Tuning a nanobody against a Methanospirillum protein

The starting design is a 113-residue nanobody, modelled against a nucleotidyltransferase substrate binding protein from Methanospirillum, or possibly one domain of it.

Target sequence: MSQGIRYIQRLQNYNRALLMVQEGVQSYTSRPLSNMEKQGFIKSFEFTYELAWNLMRDYSLYQGHQEIRGSRDAIRLALSMDLISDGEIWMDMLECRYITSHTYDENTAEEIMQKIAFRYFPAMVAFQEKMNRIANEG

Starting nanobody: DVQLQASGGGSVQAGGSLRLSCVASQNISNFYSLGWYRQVPGSQRERVALIYEDKIAYAGSVEGRFTISRDNAKNSIYLQMNNLKPEDSAVYYCRAFGKRGYWGQGTQVTVSS

Predicted complex (target, then binder):
Amino acid sequence: MSQGIRYIQRLQNYNRALLMVQEGVQSYTSRPLSNMEKQGFIKSFEFTYELAWNLMRDYSLYQGHQEIRGSRDAIRLALSMDLISDGEIWMDMLECRYITSHTYDENTAEEIMQKIAFRYFPAMVAFQEKMNRIANEG
Amino acid sequence: DVQLQASGGGSVQAGGSLRLSCVASQNISNFYSLGWYRQVPGSQRERVALIYEDKIAYAGSVEGRFTISRDNAKNSIYLQMNNLKPEDSAVYYCRAFGKRGYWGQGTQVTVSS
Repeated sequence: MSQGIRYIQRLQNYNRALLMVQEGVQSYTSRPLSNMEKQGFIKSFEFTYELAWNLMRDYSLYQGHQEIRGSRDAIRLALSMDLISDGEIWMDMLECRYITSHTYDENTAEEIMQKIAFRYFPAMVAFQEKMNRIANEG
Repeated sequence: DVQLQASGGGSVQAGGSLRLSCVASQNISNFYSLGWYRQVPGSQRERVALIYEDKIAYAGSVEGRFTISRDNAKNSIYLQMNNLKPEDSAVYYCRAFGKRGYWGQGTQVTVSS
């Protein structure tokens, strides 16, 4: 087959995107960020979150599931298949992603960055580790 | 809901010291991070110091002069500010971050030359 398995290709993109979130977390926790750095950090979360739920969707479709109608459905299926263990955190990411699609003030930006650094990034790493194990076994 | 009560601000001459205190209404060991921020009128609120896990980070402009600390038994966060400069004049806010972030009401620090 000349084309790779879709969820594996998505996982490769997710792994690359997560490195950008990791860099942002390291900078955020080490020192205050400039306004440009704050925007880049939040953007890296947005991009990586979109890849994450699409990875959940791609893997669920690969496993034979159907009619996955967006990020909420993808997250619920991922939880039921034990791809993630912290469903409440992932649902909070969904809400956070919605907030970042609108104009927000500096206090909201600080809230978002702290959620990314202290709650979301660890969950994204755990999901990465799970999906890498699955891909290596198949 | 979490309430944070900041105090210890005041007026001091350059080179002087102040100690800010912030008392939380809940056990501060339950938060992911604790910090102090400051704001000059017309500017964005900037982070001065952060405690997360067993690590501490400072803004470059205060490193070596300010020390953040915590006392879990008193549910309190402190900022010891030494060798104060006029540029340190601002309203100082404490922050605790758990499921969401919580702000104190702020305490004014004024440093005269």

Residues are numbered sequentially along each chain, with no antibody numbering scheme. Every structure and every change in binding here comes from computation, and none has been checked by experiment.

The nanobody meets a largely helical surface with both its loops and its framework. CDR1 and CDR3 gather around the target's Gln114, Phe118 and Arg119, while the nanobody's Arg95 forms a salt bridge with target Glu111. CDR2 lies along target Thr29, Ser30 and Pro32. From the framework, Tyr37 hydrogen-bonds to target Glu110, Gln44 to target Asn35, and Arg47 to the backbone of target Tyr28 and Arg31. Each round edits the current lead, the best design up to that point.

Round 1. Problem: What does Y58W, a larger aromatic in CDR2, do? Solution: It is predicted to diminish binding sharply. The nanobody's Tyr58 only grazes target Pro32, yet with tryptophan the complex cannot be modelled reliably. So faint a contact does not explain the loss, though the bulkier ring may disturb the nanobody's own structure.

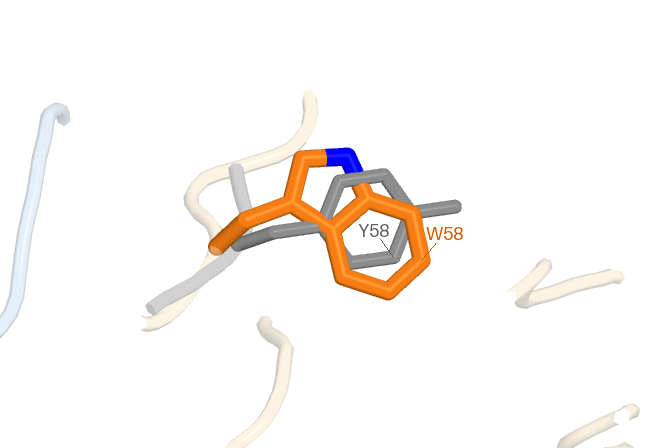
Y58W laid onto the earlier pose, with the old side chain gray, the new one orange and no target residue (blue in these close-ups) near enough to draw. Throughout, dashed lines are the polar contacts of just the one model drawn; the text follows the consensus of the predictions, so the two can differ.

Round 2. Problem: How does L50F, also in CDR2, fare? Solution: This variant is expected to be a much weaker binder. The nanobody's Leu50 sits just within reach of target Thr29, Gln114 and Phe118, and phenylalanine yields no dependable pose. A rigid ring may need more room than this space offers.

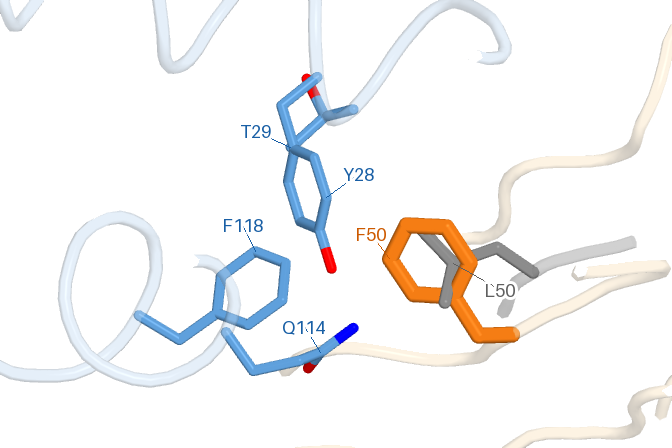
L50F with target Tyr28, Thr29, Gln114 and Phe118.

Round 3. Problem: What comes of adding a hydroxyl to CDR2 with A57S? Solution: The edit is predicted to boost binding and joins the current lead. Like alanine, the nanobody's Ser57 rests against target Ser30, but it adds a hydrogen bond to the backbone of target Thr29. Framework Arg47 also gains contact with target Pro32. Serine probably suits the spot because it offers a polar partner with little extra bulk.

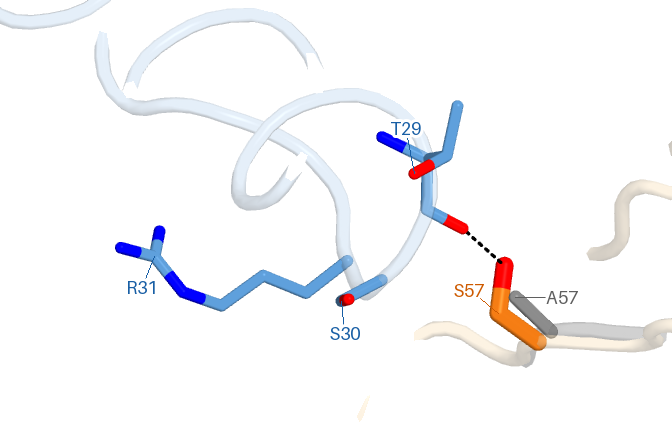
A57S with target Thr29, Ser30 and Arg31.

Round 4. Problem: What happens when S33T in CDR1 is paired with S57D in CDR2? Solution: Predicted binding falls steeply, and no trustworthy pose emerges. In the current lead, Ser33 hydrogen-bonds to target Gln114 and touches target Phe118, while Ser57 bonds to the target backbone. Threonine's methyl could crowd the first site, and aspartate cannot donate a hydrogen bond as serine does. Either edit could be responsible.

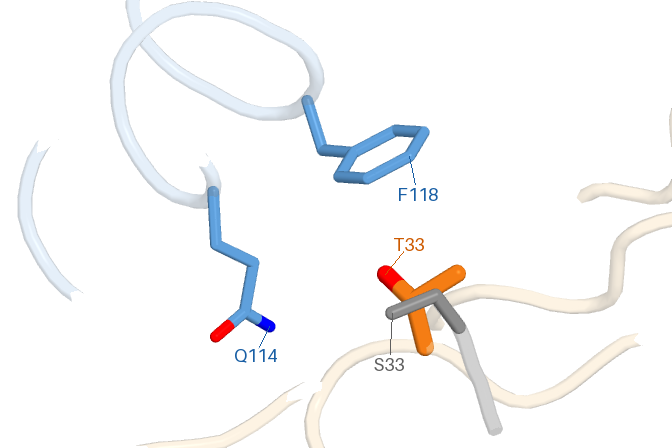
S33T with target Gln114 and Phe118.

Round 5. Problem: What is the effect of F97L, which swaps a CDR3 ring for a branched chain? Solution: The result is expected to be a weaker binder. The nanobody's Phe97 lies across target Gln114, Lys115, Phe118 and Arg119, whereas leucine meets target Glu111 in a shifted pose. The framework picks up contacts, including hydrogen bonds from Tyr37 to target Gln114 and Gln44 to target Lys38, but the nanobody's Tyr32 and Ser33 both leave target Phe118. The flat ring seems to hold this end of the interface in place.

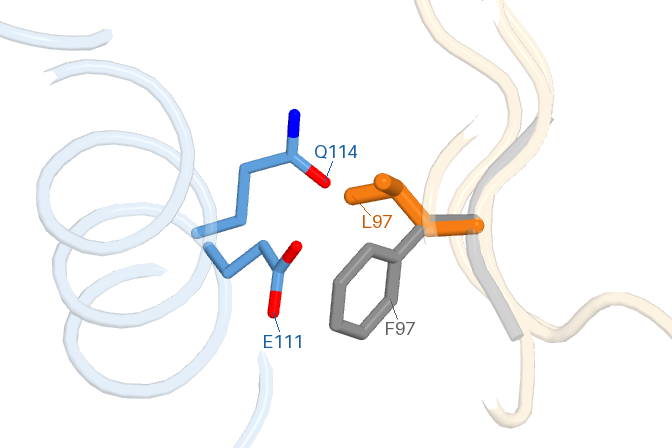
F97L with target Glu111 and Gln114, the old binder laid onto the new pose.

Round 6. Problem: How does the flexible side chain of Y52M compare with tyrosine in CDR2? Solution: It is predicted to diminish binding greatly. The nanobody's Tyr52 leans on target Thr29 and Phe118, bridging two stretches far apart in sequence. With methionine, the placement of the nanobody becomes uncertain, which suggests that the bridge needs a broad, stiff surface.

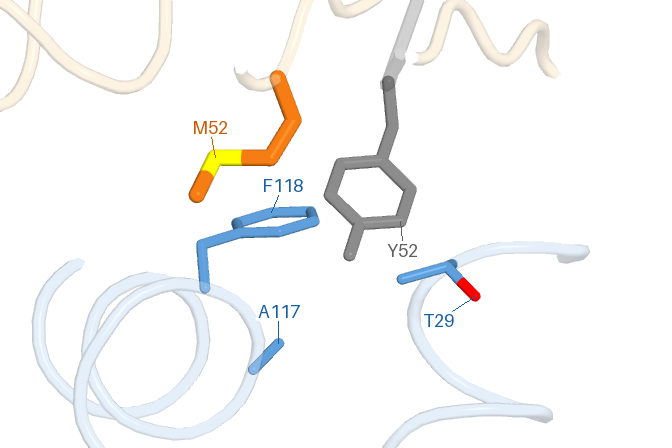
Y52M with target Thr29, Ala117 and Phe118.

Round 7. Problem: What do two lysines, Y58K in CDR2 and R95K in CDR3, bring? Solution: Together they make a far weaker predicted binder. The nanobody's Lys58 only skims target Ser30, Arg31 and Pro32. Its Lys95 keeps the salt bridge to target Glu111 and the hydrogen bond to target Gln114, but loses arginine's close fit against that glutamine. The nanobody's Arg47 also leaves target Pro32, and its Lys99 loses a backbone hydrogen bond to target Arg119. Arginine's flat head may matter alongside its charge, though the edits cannot be separated.

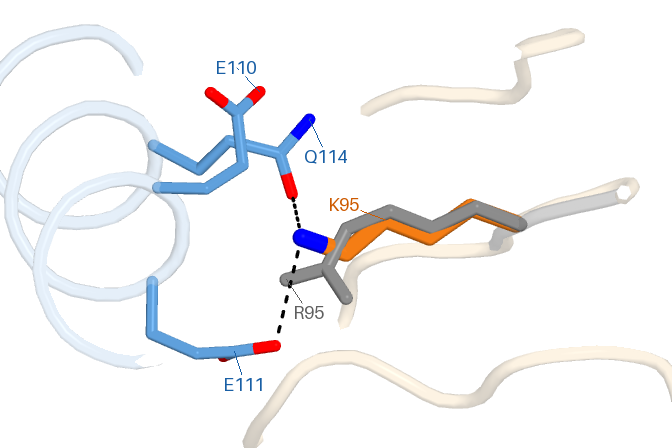
R95K with target Glu110, Glu111 and Gln114.

Round 8. Problem: What does Y58M do on its own? Solution: Predicted binding is essentially unchanged, and the current lead stays. The nanobody's Met58 has no lasting contact with the target, so tyrosine's brush with target Pro32 appears dispensable. This fits the idea that tryptophan's trouble here is bulk.

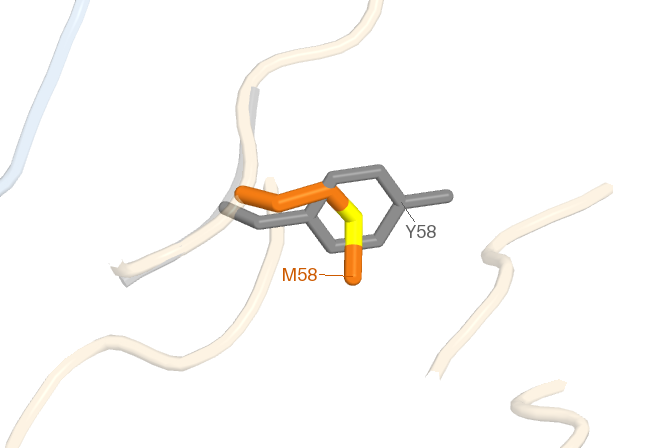
Y58M, with no target residue close enough to draw.

Round 9. Problem: What follows when Y32F removes a hydroxyl from CDR1? Solution: The variant is expected to be a much weaker binder. The nanobody's Tyr32 sits against target Phe118 and Arg119, and the phenylalanine version finds no convincing pose. The hydroxyl has no modelled hydrogen bond to the target, so the contacts leave this result unexplained.

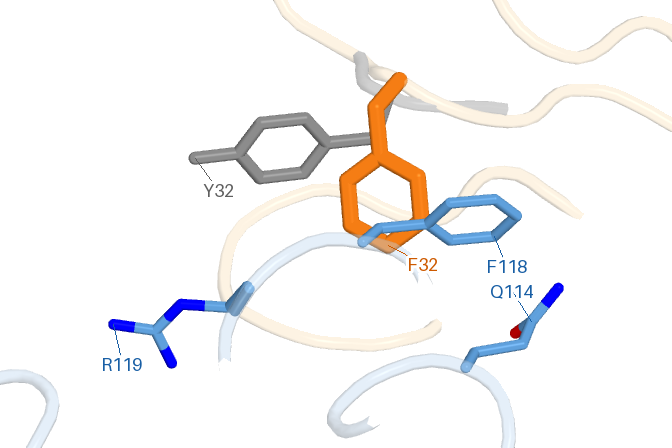
Y32F laid onto the earlier pose, with target Gln114, Phe118 and Arg119.

Round 10. Problem: How does S33T fare alongside G98N in CDR3? Solution: The pair is predicted to diminish binding severely, with no reliable model of the complex. The nanobody's Gly98 has only a glancing contact with target Arg119, while its Ser33 is fitted against target Gln114 and Phe118. S33T has now appeared in two large losses, which makes it suspect, but it is never tested alone.

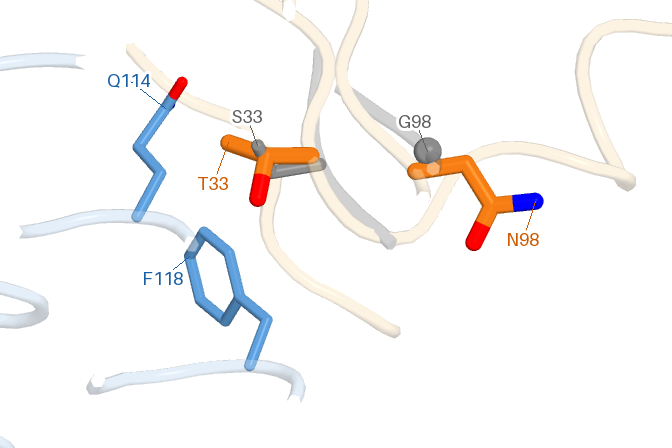
S33T and G98N laid onto the earlier pose, with target Gln114 and Phe118.

Round 11. Problem: What about Y32D in CDR1 together with G98L in CDR3? Solution: This is expected to be a stronger binder, and both edits join A57S in the current lead. The nanobody's Asp32 still touches target Phe118 but lacks tyrosine's contact with target Arg119, and its Leu98 makes no consistent target contact. Its Lys99 now rests against target Arg119 in place of the backbone hydrogen bond. A negative charge near that arginine could help, or leucine could restrict the loop, but no new salt bridge appears and neither edit can take the credit alone.

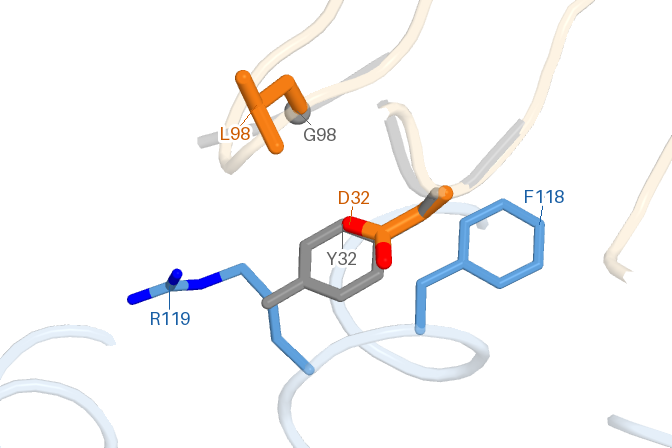
Y32D and G98L with target Phe118 and Arg119.

Round 12. Problem: What happens with the larger side chains of S33H and F97W? Solution: A large drop in binding is predicted, and the pose cannot be trusted. The nanobody's Ser33 and Phe97 both contact target Gln114 and Phe118 in the current lead. Enlarging both plausibly overfills this shared patch, although one edit might be enough.

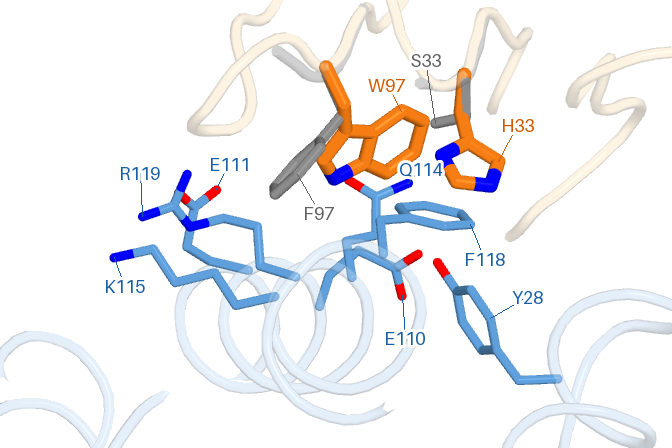
F97W and S33H laid onto the earlier pose, with target residues including Gln114, Lys115, Phe118 and Arg119.

Round 13. Problem: How do Y58W and F97L behave together in the current lead? Solution: They are predicted to diminish binding heavily, leaving the nanobody without a well-defined placement. Each lowered predicted binding alone in an earlier design. The pair again puts bulk near target Pro32 and removes the ring lying against target Phe118, with no sign of compensation.

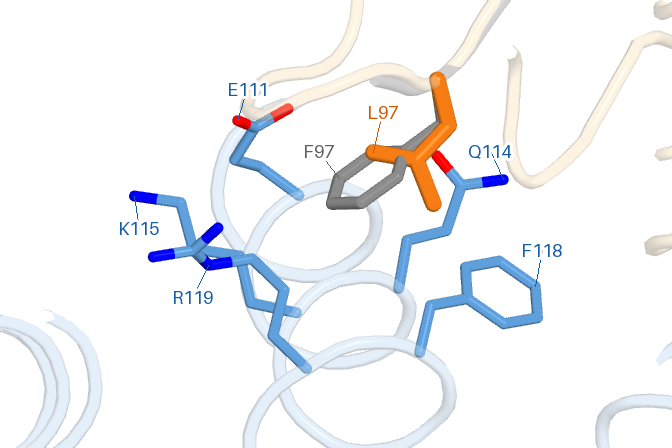
F97L laid onto the earlier pose, with target Glu111, Gln114, Lys115, Phe118 and Arg119.

Round 14. Problem: What do S57L in CDR2 and G101H in CDR3 change? Solution: The outcome is a far weaker predicted binder, in a different pose. The nanobody's Leu57 touches target Thr29 and Phe118 but cannot make serine's side-chain hydrogen bond. Its His101 meets target Glu110, and glycine's backbone hydrogen bond to target Glu111 is gone. Small residues may be what lets these sites come close enough to bond.

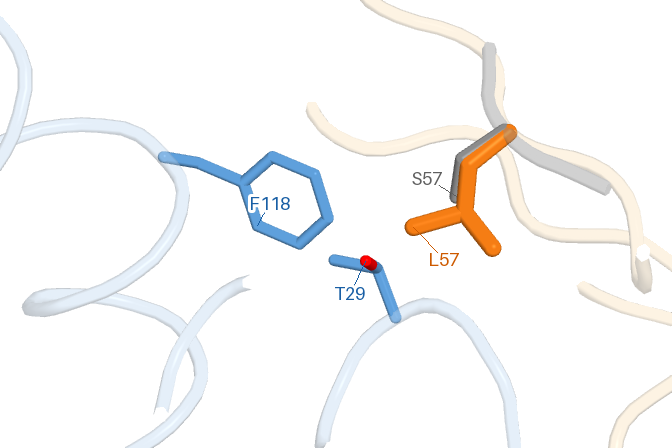
S57L with target Thr29 and Phe118, the old binder laid onto the new pose.

Round 15. Problem: What results from combining D32N with F97I? Solution: Binding is predicted to diminish markedly. The nanobody's neutral Asn32 loses hold of target Phe118, and its Ile97 ends up at target Glu111, as leucine did. The pose shifts, pulling the nanobody's Ser33 off target Phe118 and its Tyr52 off target Thr29, despite new framework contacts with target Tyr28 and Pro32. The resemblance to round 5 points toward the missing ring, though the lost charge may contribute.

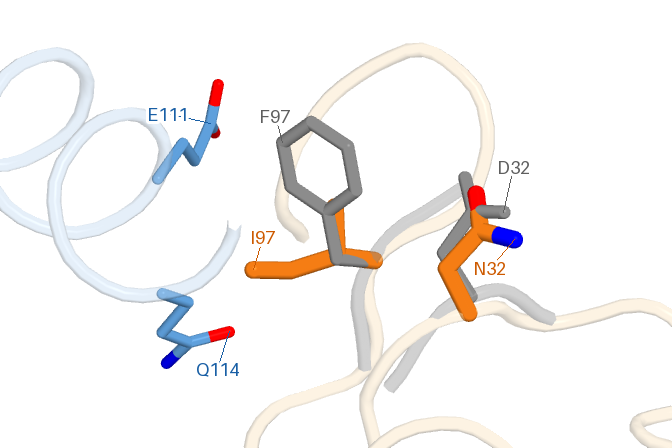
F97I and D32N with target Glu111 and Gln114, the old binder laid onto the new pose.

Round 16. Problem: What does D32E, the same charge on a longer side chain, do? Solution: It leaves predicted binding about level, so the current lead keeps aspartate. The nanobody's Glu32 still touches target Phe118. Its Leu50 settles against target Thr29, while its Ser33 loses the hydrogen bond to target Gln114, changes that may offset each other.

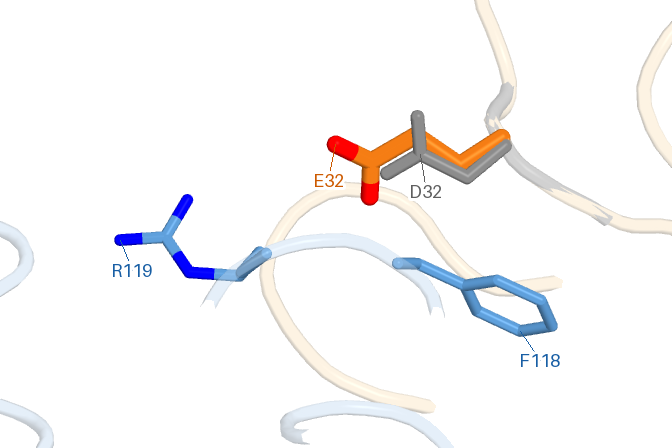
D32E with target Phe118 and Arg119.

The best design overall comes from round 11 and carries Y32D, A57S and G98L. It is expected to be a much stronger binder than the start, and its interface is modelled with confidence.

Final nanobody: DVQLQASGGGSVQAGGSLRLSCVASQNISNFDSLGWYRQVPGSQRERVALIYEDKISYAGSVEGRFTISRDNAKNSIYLQMNNLKPEDSAVYYCRAFLKRGYWGQGTQVTVSS

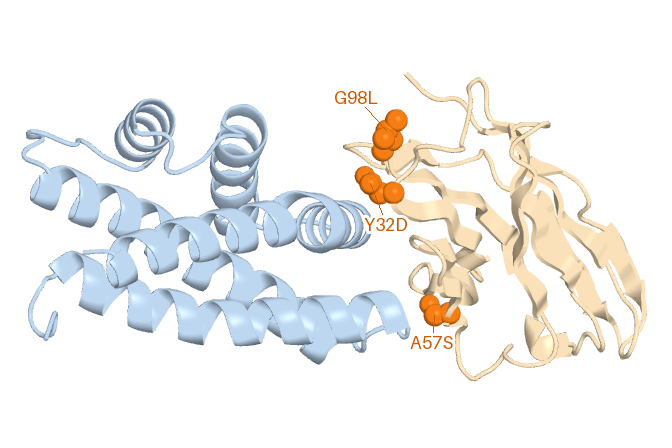
The whole final complex, with the target pale blue, the nanobody pale orange and the side chains that differ from the start as orange spheres.

So what does this target want? The predictions favor a binder that covers the helix carrying target Gln114 and Phe118 while also holding the stretch around target Thr29. On the nanobody, that means phenylalanine at 97, tyrosine at 52 and a small hydrogen-bonding serine at 57. Ser33, Arg95 and Gly101 look worth keeping for their bonds to target Gln114 and Glu111, although they are only changed in paired edits. Either acidic residue suits position 32 when Leu98 is present. Framework Tyr37, Gln44 and Arg47 supply further hydrogen bonds and are never varied.

The predictions argue against branched aliphatic residues at nanobody position 97, methionine at 52, phenylalanine at 32 or 50, and tryptophan at 58, where methionine is tolerated. Above all, they favor preserving the aromatic contacts with target Phe118 and keeping side chains small where the binder approaches the target's backbone.